The target is beta-hydroxyacyl-ACP dehydratase from Pseudoalteromonas.

Target sequence: MNFESFKFLQRIDVSDRQTKQLKSVIEIPNQSPILDEHFPGFAIVPGVLLIEMMAQSAGNLVLYKSDFSHMAILAAVSHSKFVNYVVPGDKLTCEVELLSFSRGFALCEAQIFKDNNMVASAELRMKVVDFFNEQVKSAVVSNFKAIANTLQPAL

Starting minibinder: SEEAVERLIQALNLMAAFGEDGLEAAERALERLREAENEEEFERRVDEVYEEALEIAMEELRKSQ

The predicted pose of the binder on its target:
């Protein structure tokens, strides 16, 4: 199975560490080995994958807020809503706000939009963890840098 | 490898969100990965954890039908 089929985040915008917000741009592939192999016959992106997109976005916000000293994994999801279908080929935005960040946990609120219409939302509790080793840290930071937009306003 | 790290993160999130034990399942997977003696064993264990996470996601999808 090809892991590239799970890489939906195409760009991340982080403008201000003090605002505690992150926006990500997500593109749903027209074809995906994971959708074809594990979810055959679905023309609709499952909610489990929408939650994963929100969790990846929140994890990147925590990575940034920690100045790349820690990573995060999803610990709990609450108040999830799935209000519109998402299909292969859709372009989405995910907006994450850090609500609290203390003692090993980050509480985040996330929303996914298609054409300015909310399609999903959830509250995410992220567990802040150490990197497993320097190789993992290097990979996590490299992935962030590859998709992060260093926000320079157009002049 | 960067691909293995992406699979690991996805797997841990899926286990925490949809697994019967939630975060405990993700923490047990982390323990298994920390016990790897070298990079090849680490990546093999990531693949195992990832397949477990995909099974959890597929079962959750069946329940929602």
């Amino acid at each position: 199975m090809n892991f590239e089929s799970f890489k939906f985040l195409q760009r991340i915008d982080v403008s201000d560490r003090q605002t505690k917000q992150l926006k990500s741009v997500i593109e749903i592939p027209n074809q995906s080995p994971i959708l074809d192999e594990h979810f055959p016959g679905f023309a609709i992106v499952p909610g489990v994958l929408l939650i994963e997109m929100m969790a990846q976005s929140a994890g990147n916000l925590v990575l940034y807020k920690s100045d790349f000293s820690h990573m995060a994994i999803l610990a709990a999801v609450s108040h999830s809503k799935f209000v519109n279908y998402v299909v292969p080929g859709d372009k989405l935005t995910c907006e994450v706000e850090l609500l609290s960040f203390s003692r090993g946990f980050a509480l985040c609120e996330a929303q996914i939009f298609k054409d300015n219409n909310m399609v999903a939302s959830a509250e995410l509790r992220m567990k802040v963890v150490d990197f497993f080793n320097e190789q993992v840290k290097s990979a996590v930071v490299s992935n962030f840098k590859a998709i992060a937009n260093t926000l320079q306003p157009a002049l | 490898s960067e691909e293995a790290v992406e699979r690991l993160i996805q797997a841990l999130n899926l286990m925490a969100a949809f697994g019967e034990d939630g975060l405990e399942a993700a923490e047990r997977a982390l323990e298994r990965l920390r016990e790897a003696e070298n990079e090849e064993e680490f990546e093999r264990r990531v693949d195992e954890v990832y397949e477990e996470a995909l099974e959890i996601a597929m079962e959750e999808l069946r329940k929602s039908q």

All structures and binding effects here are predictions rather than measurements, and may be mistaken.

The first variant, E27L with A57S, is predicted to bind about as well as the starting design, which remains the parent. In binder helix 2, Glu27 gives up a salt bridge to target Lys127 for a leucine that only grazes target Ile73. Position 57, in helix 3, loses a marginal contact with target Val48. The salt bridge seems dispensable here.

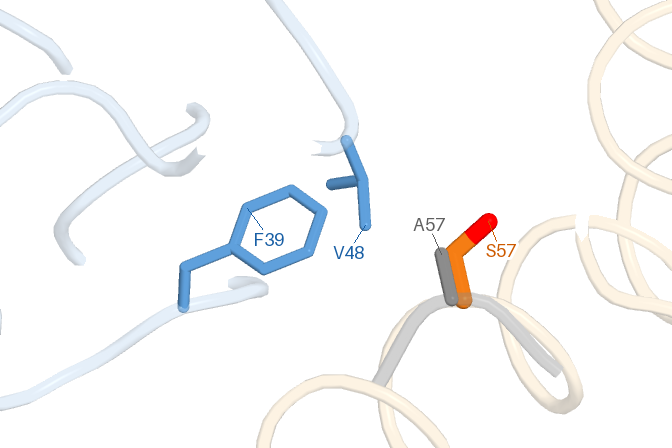
A57S near target Phe39 and Val48, with the old side chain gray, the new one orange and target residues blue. Dashes in these pictures mark polar contacts in a single prediction; the text goes by what most predictions agree on, which may be fewer bonds.

R7S with E51D leaves predicted binding essentially unchanged and is not kept. In binder helix 1, Ser7 rests against target Phe3, where arginine had no lasting partner. Neither acid at position 51 engages the target.

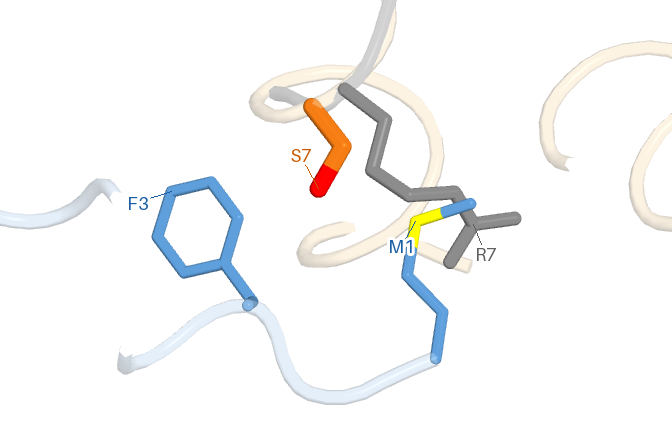
R7S beside target Met1 and Phe3.

A26S is a predicted gain and becomes the parent. Alanine and serine alike only brush target Ile73 from helix 2. Elsewhere, binder Ala16 picks up target Leu74, and binder Leu23 leaves target Lys127. These small shifts do not clearly explain the improvement.

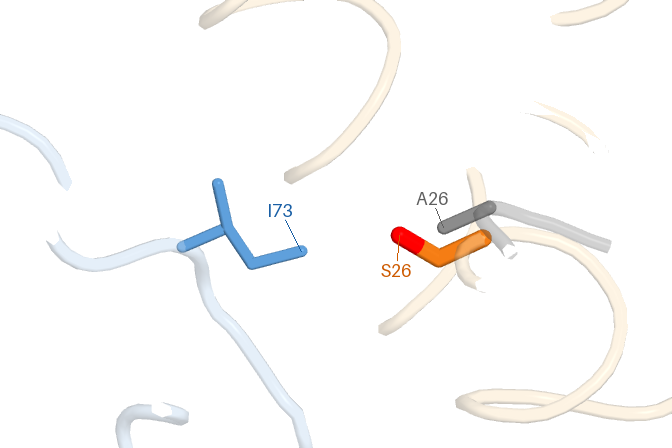
A26S next to target Ile73.

L12Y is far less likely to bind, by the model, and is dropped. The parent's Leu12, in helix 1, lies against target Ile73. With tyrosine, the binder has no reliable placement, so its contacts cannot be read. Fitting a large ring with a polar hydroxyl into this greasy spot may be costly.

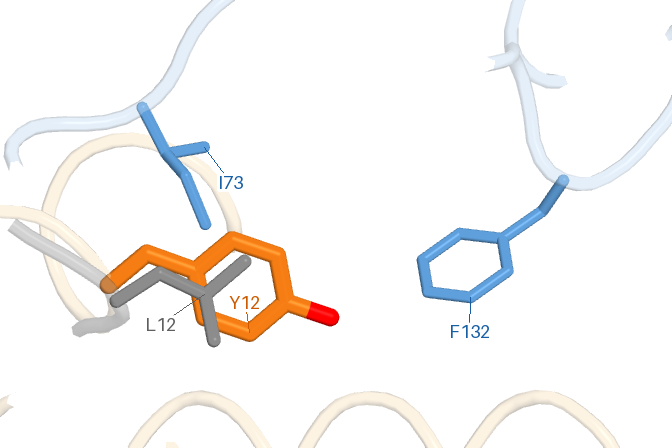
L12Y with target Ile73 and Phe132.

Q10F is predicted to bind much more tightly and is carried forward. Gln10, in binder helix 1, leans on target Glu52. Phenylalanine keeps that contact and also reaches target Phe6, Phe8 and Leu49, while binder Leu14 gains a backbone hydrogen bond to target Glu52. The ring probably fills an aromatic and aliphatic pocket that the polar glutamine leaves unused.

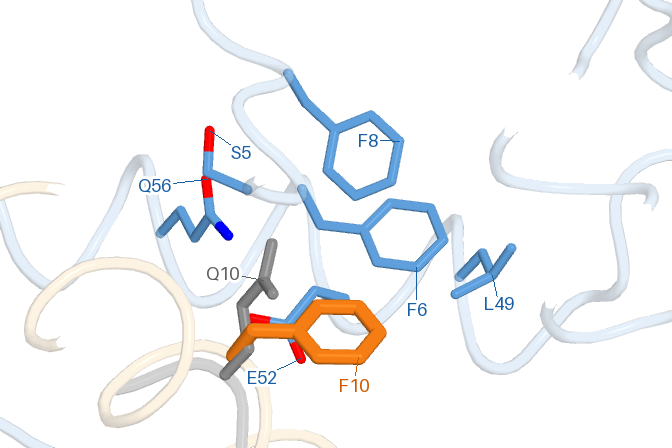
Q10F among target Phe6, Phe8, Leu49 and Glu52.

A17V is a predicted loss, so the parent stands. Binder Ala17, in helix 1, skims target Ile51, Leu74 and Val77. Valine presses more fully on the latter two, but the backbone hydrogen bond from binder Leu14 to target Glu52 disappears. The added contact may come at the price of shifting the helix.

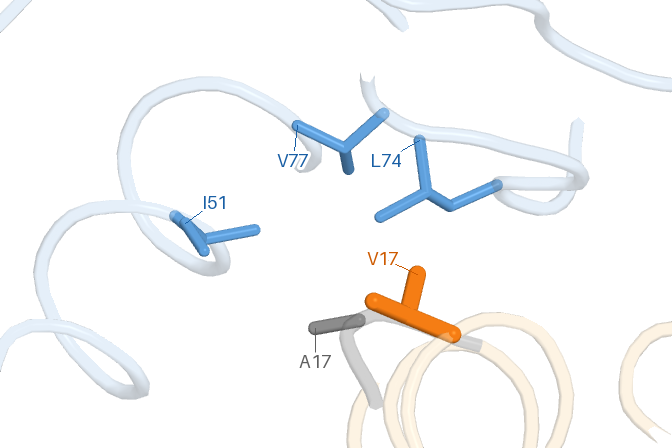
A17V facing target Ile51, Leu74 and Val77.

L12F with A17I makes no clear difference to predicted binding, and neither is adopted. Binder Phe12 holds target Ile73 as leucine does, which suggests that tyrosine's hydroxyl, more than its ring, is the earlier problem. Binder Ile17 meets target Val48 and Ile51, different partners from valine's, so size alone is unlikely to explain A17V. The two mutations could also offset each other.

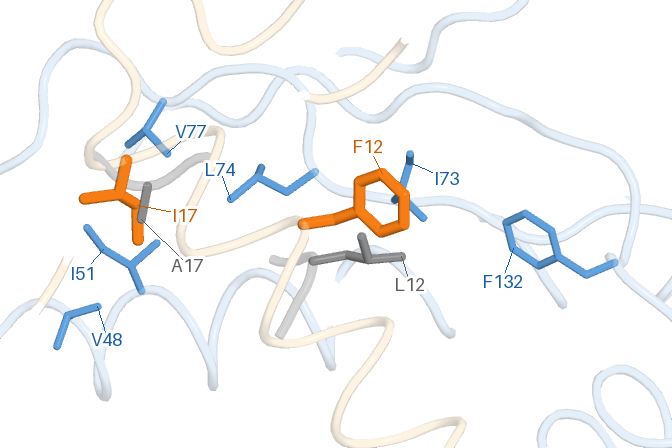
A17I and L12F with target Val48, Ile51, Ile73 and Phe132.

E2L with A16V is predicted to bind much more weakly and is discarded. Both lie in binder helix 1. Leu2 stays against target Ala139, and Val16 adds target Ala75 to alanine's contact with target Leu74. Binder Leu14 loses its hydrogen bond to target Glu52, and binder Leu33 leaves target Phe132. Valine may wedge the helix away from the target strand, but neither mutation is tested alone.

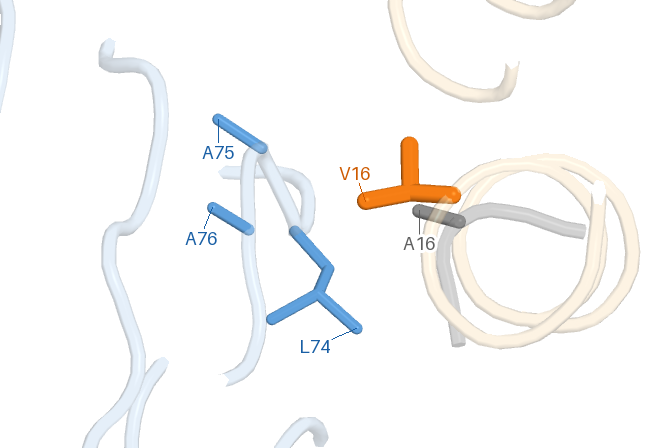
A16V beside target Leu74, Ala75 and Ala76.

E27D with L30I gives a large predicted gain, and both join the parent. On binder helix 2, Glu27 has by now no stable target partner, whereas the shorter Asp27 forms a salt bridge with target Lys127. Binder Ile30 keeps leucine's contact with target Phe132 and also lies against that lysine. Binder Leu12 gains target Phe132, and binder Arg34 hydrogen-bonds to the backbone of target Asp130. Pairing the lysine's charge while covering its hydrocarbon stem is a plausible benefit, though the credit cannot be divided.

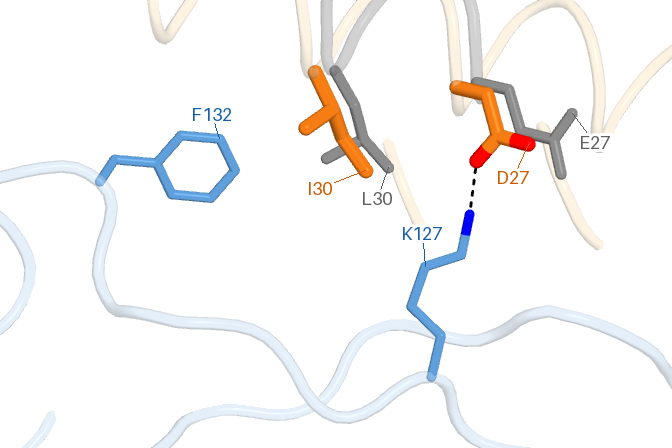
L30I and E27D with target Lys127 and Phe132.

L33I is predicted to bind more weakly, so leucine stays. Either side chain reaches target Phe132 from helix 2, but in helix 1, binder Phe10, Asn13 and Leu14 lose target Ile34, Ala55 and Val48, respectively. Branching closer to the backbone may alter how the bundle sits.

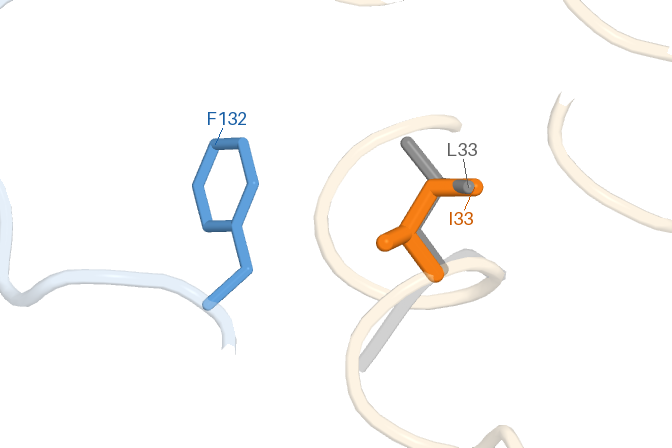
L33I next to target Phe132.

L33I with R34K is also a predicted loss and is set aside. Binder Ile33 now scarcely reaches target Phe132. Binder Lys34 still touches that ring but lacks arginine's hydrogen bond to the target Asp130 backbone. Since L33I alone already does worse, the lysine's share is uncertain.

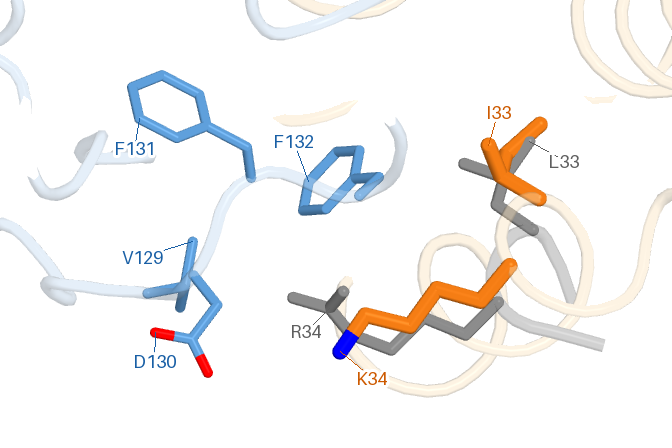
R34K and L33I along target Val129, Asp130, Phe131 and Phe132.

F10V with R34Q weakens predicted binding, leaving the parent in place. Binder Val10 retains target Phe6 and Glu52 but gives up Phe8, Ile34 and Leu49, consistent with an underfilled pocket. Binder Gln34 stays on target Phe132 without the bond to target Asp130. Either mutation could contribute.

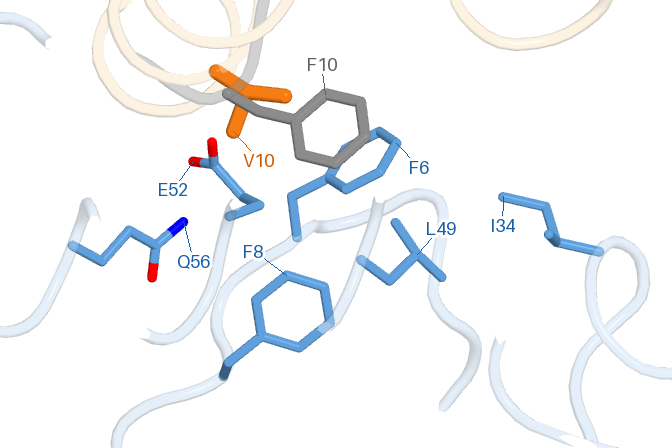
F10V among target Phe6, Phe8, Ile34, Leu49 and Glu52.

E6S with R7K is predicted to bind much like the parent and is not retained. Binder Ser6 loses glutamate's hydrogen bond to target Ser5, keeps target Lys7 and adds target Phe6. Binder Lys7 also meets Phe6, whereas arginine only grazes target Phe3. This part of helix 1 appears to accept several polar side chains.

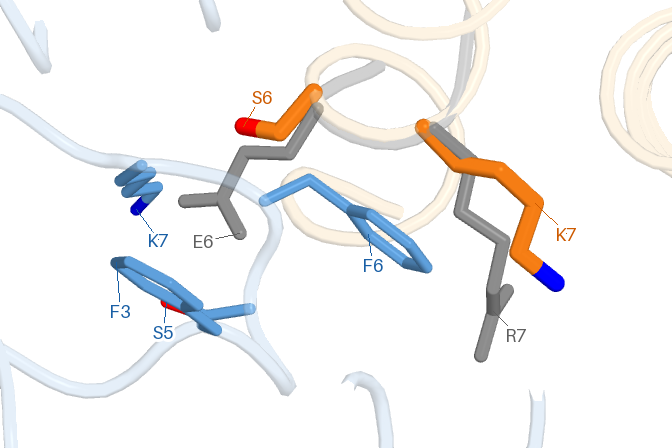
E6S and R7K near target Phe3, Ser5, Phe6 and Lys7.

L33I with E39D comes out about even in predicted binding, and the parent is unchanged. Binder Ile33 maintains contact with target Phe132. In helix 3, the shorter Asp39 largely withdraws from target Gln135, which binder Ser1 and Val5 now engage. This rearrangement may offset the cost of L33I, but the contacts do not settle it.

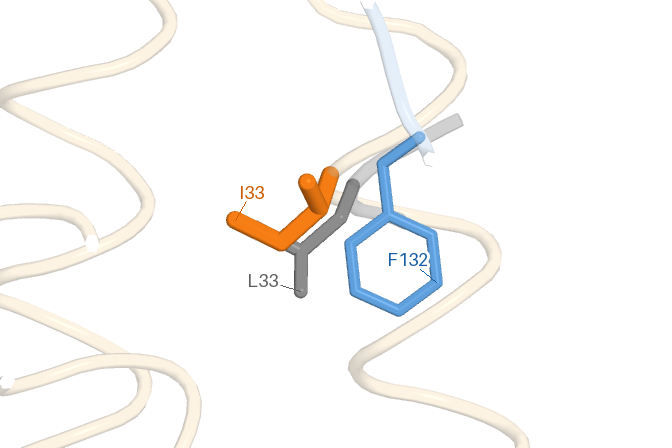
L33I shown with target Phe132.

L23A is predicted to bind more weakly and is dropped. Leu23, in binder helix 2, covers target Ala75, which alanine hardly reaches. Binder Phe10 also loses target Ile34, and binder Leu14 loses target Val48 and Glu52. Leucine's bulk probably both covers the strand and supports helix 1.

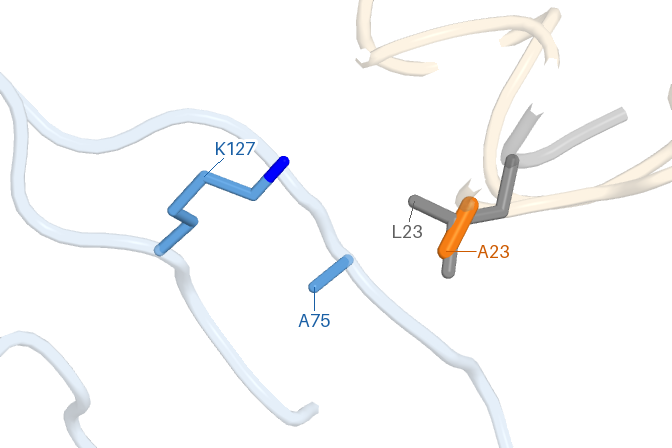
L23A beside target Ala75 and Lys127.

R7K alone is neutral for predicted binding and is not kept. Binder Lys7 again trades arginine's faint contact with target Phe3 for a firmer one with target Phe6, further suggesting that this position is permissive.

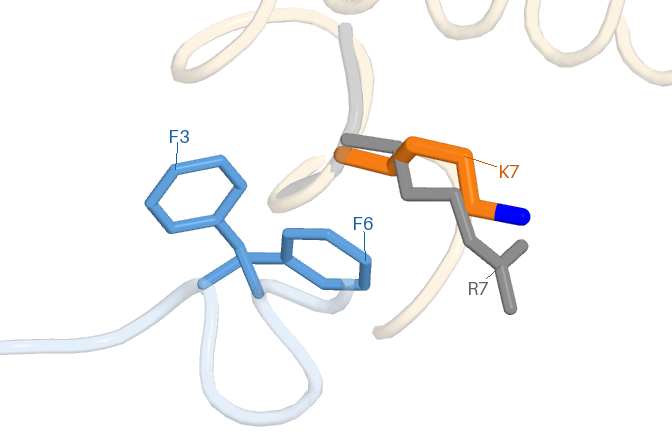
R7K with target Phe3 and Phe6.

R34K with M58R is a predicted loss and is not adopted. Binder Lys34 again keeps target Phe132 but misses the target Asp130 backbone. In binder helix 3, Arg58 preserves methionine's contact with target His38 and adds a hydrogen bond to it. Every variant replacing Arg34 loses the Asp130 bond and does worse, although each carries a second mutation.

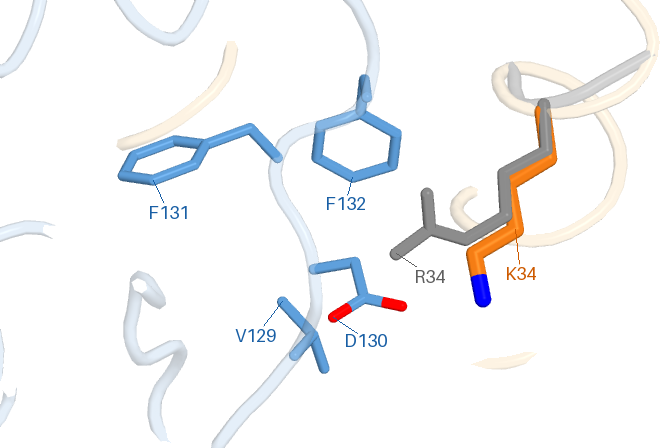
R34K alongside target Val129, Asp130, Phe131 and Phe132.

The best design carries Q10F, A26S, E27D and L30I. It is predicted to bind much more tightly than the starting design, with a confidently modelled interface.

Final sequence: SEEAVERLIFALNLMAAFGEDGLEASDRAIERLREAENEEEFERRVDEVYEEALEIAMEELRKSQ

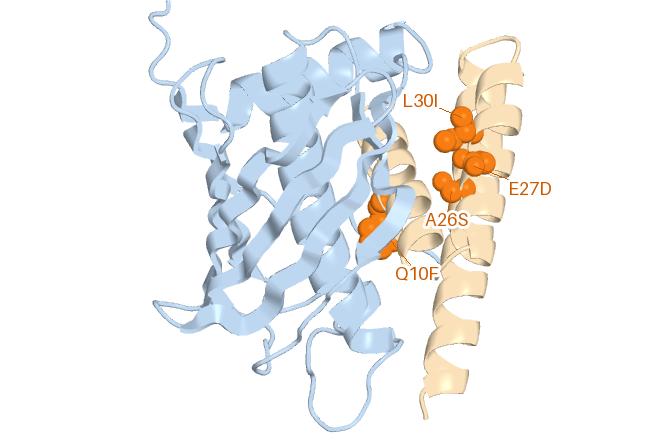
The final complex, with the target pale blue, the binder pale orange and side chains that differ from the start as orange spheres.

For this target, the predictions favor a mostly hydrophobic helix 1 with an aromatic anchor at binder position 10, where phenylalanine sits among target Phe6, Phe8, Ile34 and Leu49. Position 12 suits a nonpolar side chain against target Ile73 and Phe132. Binder Asn13, never varied, supplies hydrogen bonds to target Glu52 and the Leu74 backbone. On helix 2, the favored set is Leu23 over target Ala75, serine at 26, and Asp27 with Ile30 at target Lys127. Binder Leu8, Ile30, Leu33, Arg34 and Phe42 gather around target Phe132, and arginine's bond to the target Asp130 backbone is probably worth keeping.

The predictions disfavor tyrosine at binder position 12, alanine at 23, and valine at 17 or isoleucine at 33 as lone mutations. Paired variants also argue, less directly, against shrinking Phe10, replacing Arg34 or combining E2L with A16V. Binder positions 6 and 7 tolerate the polar substitutions tried.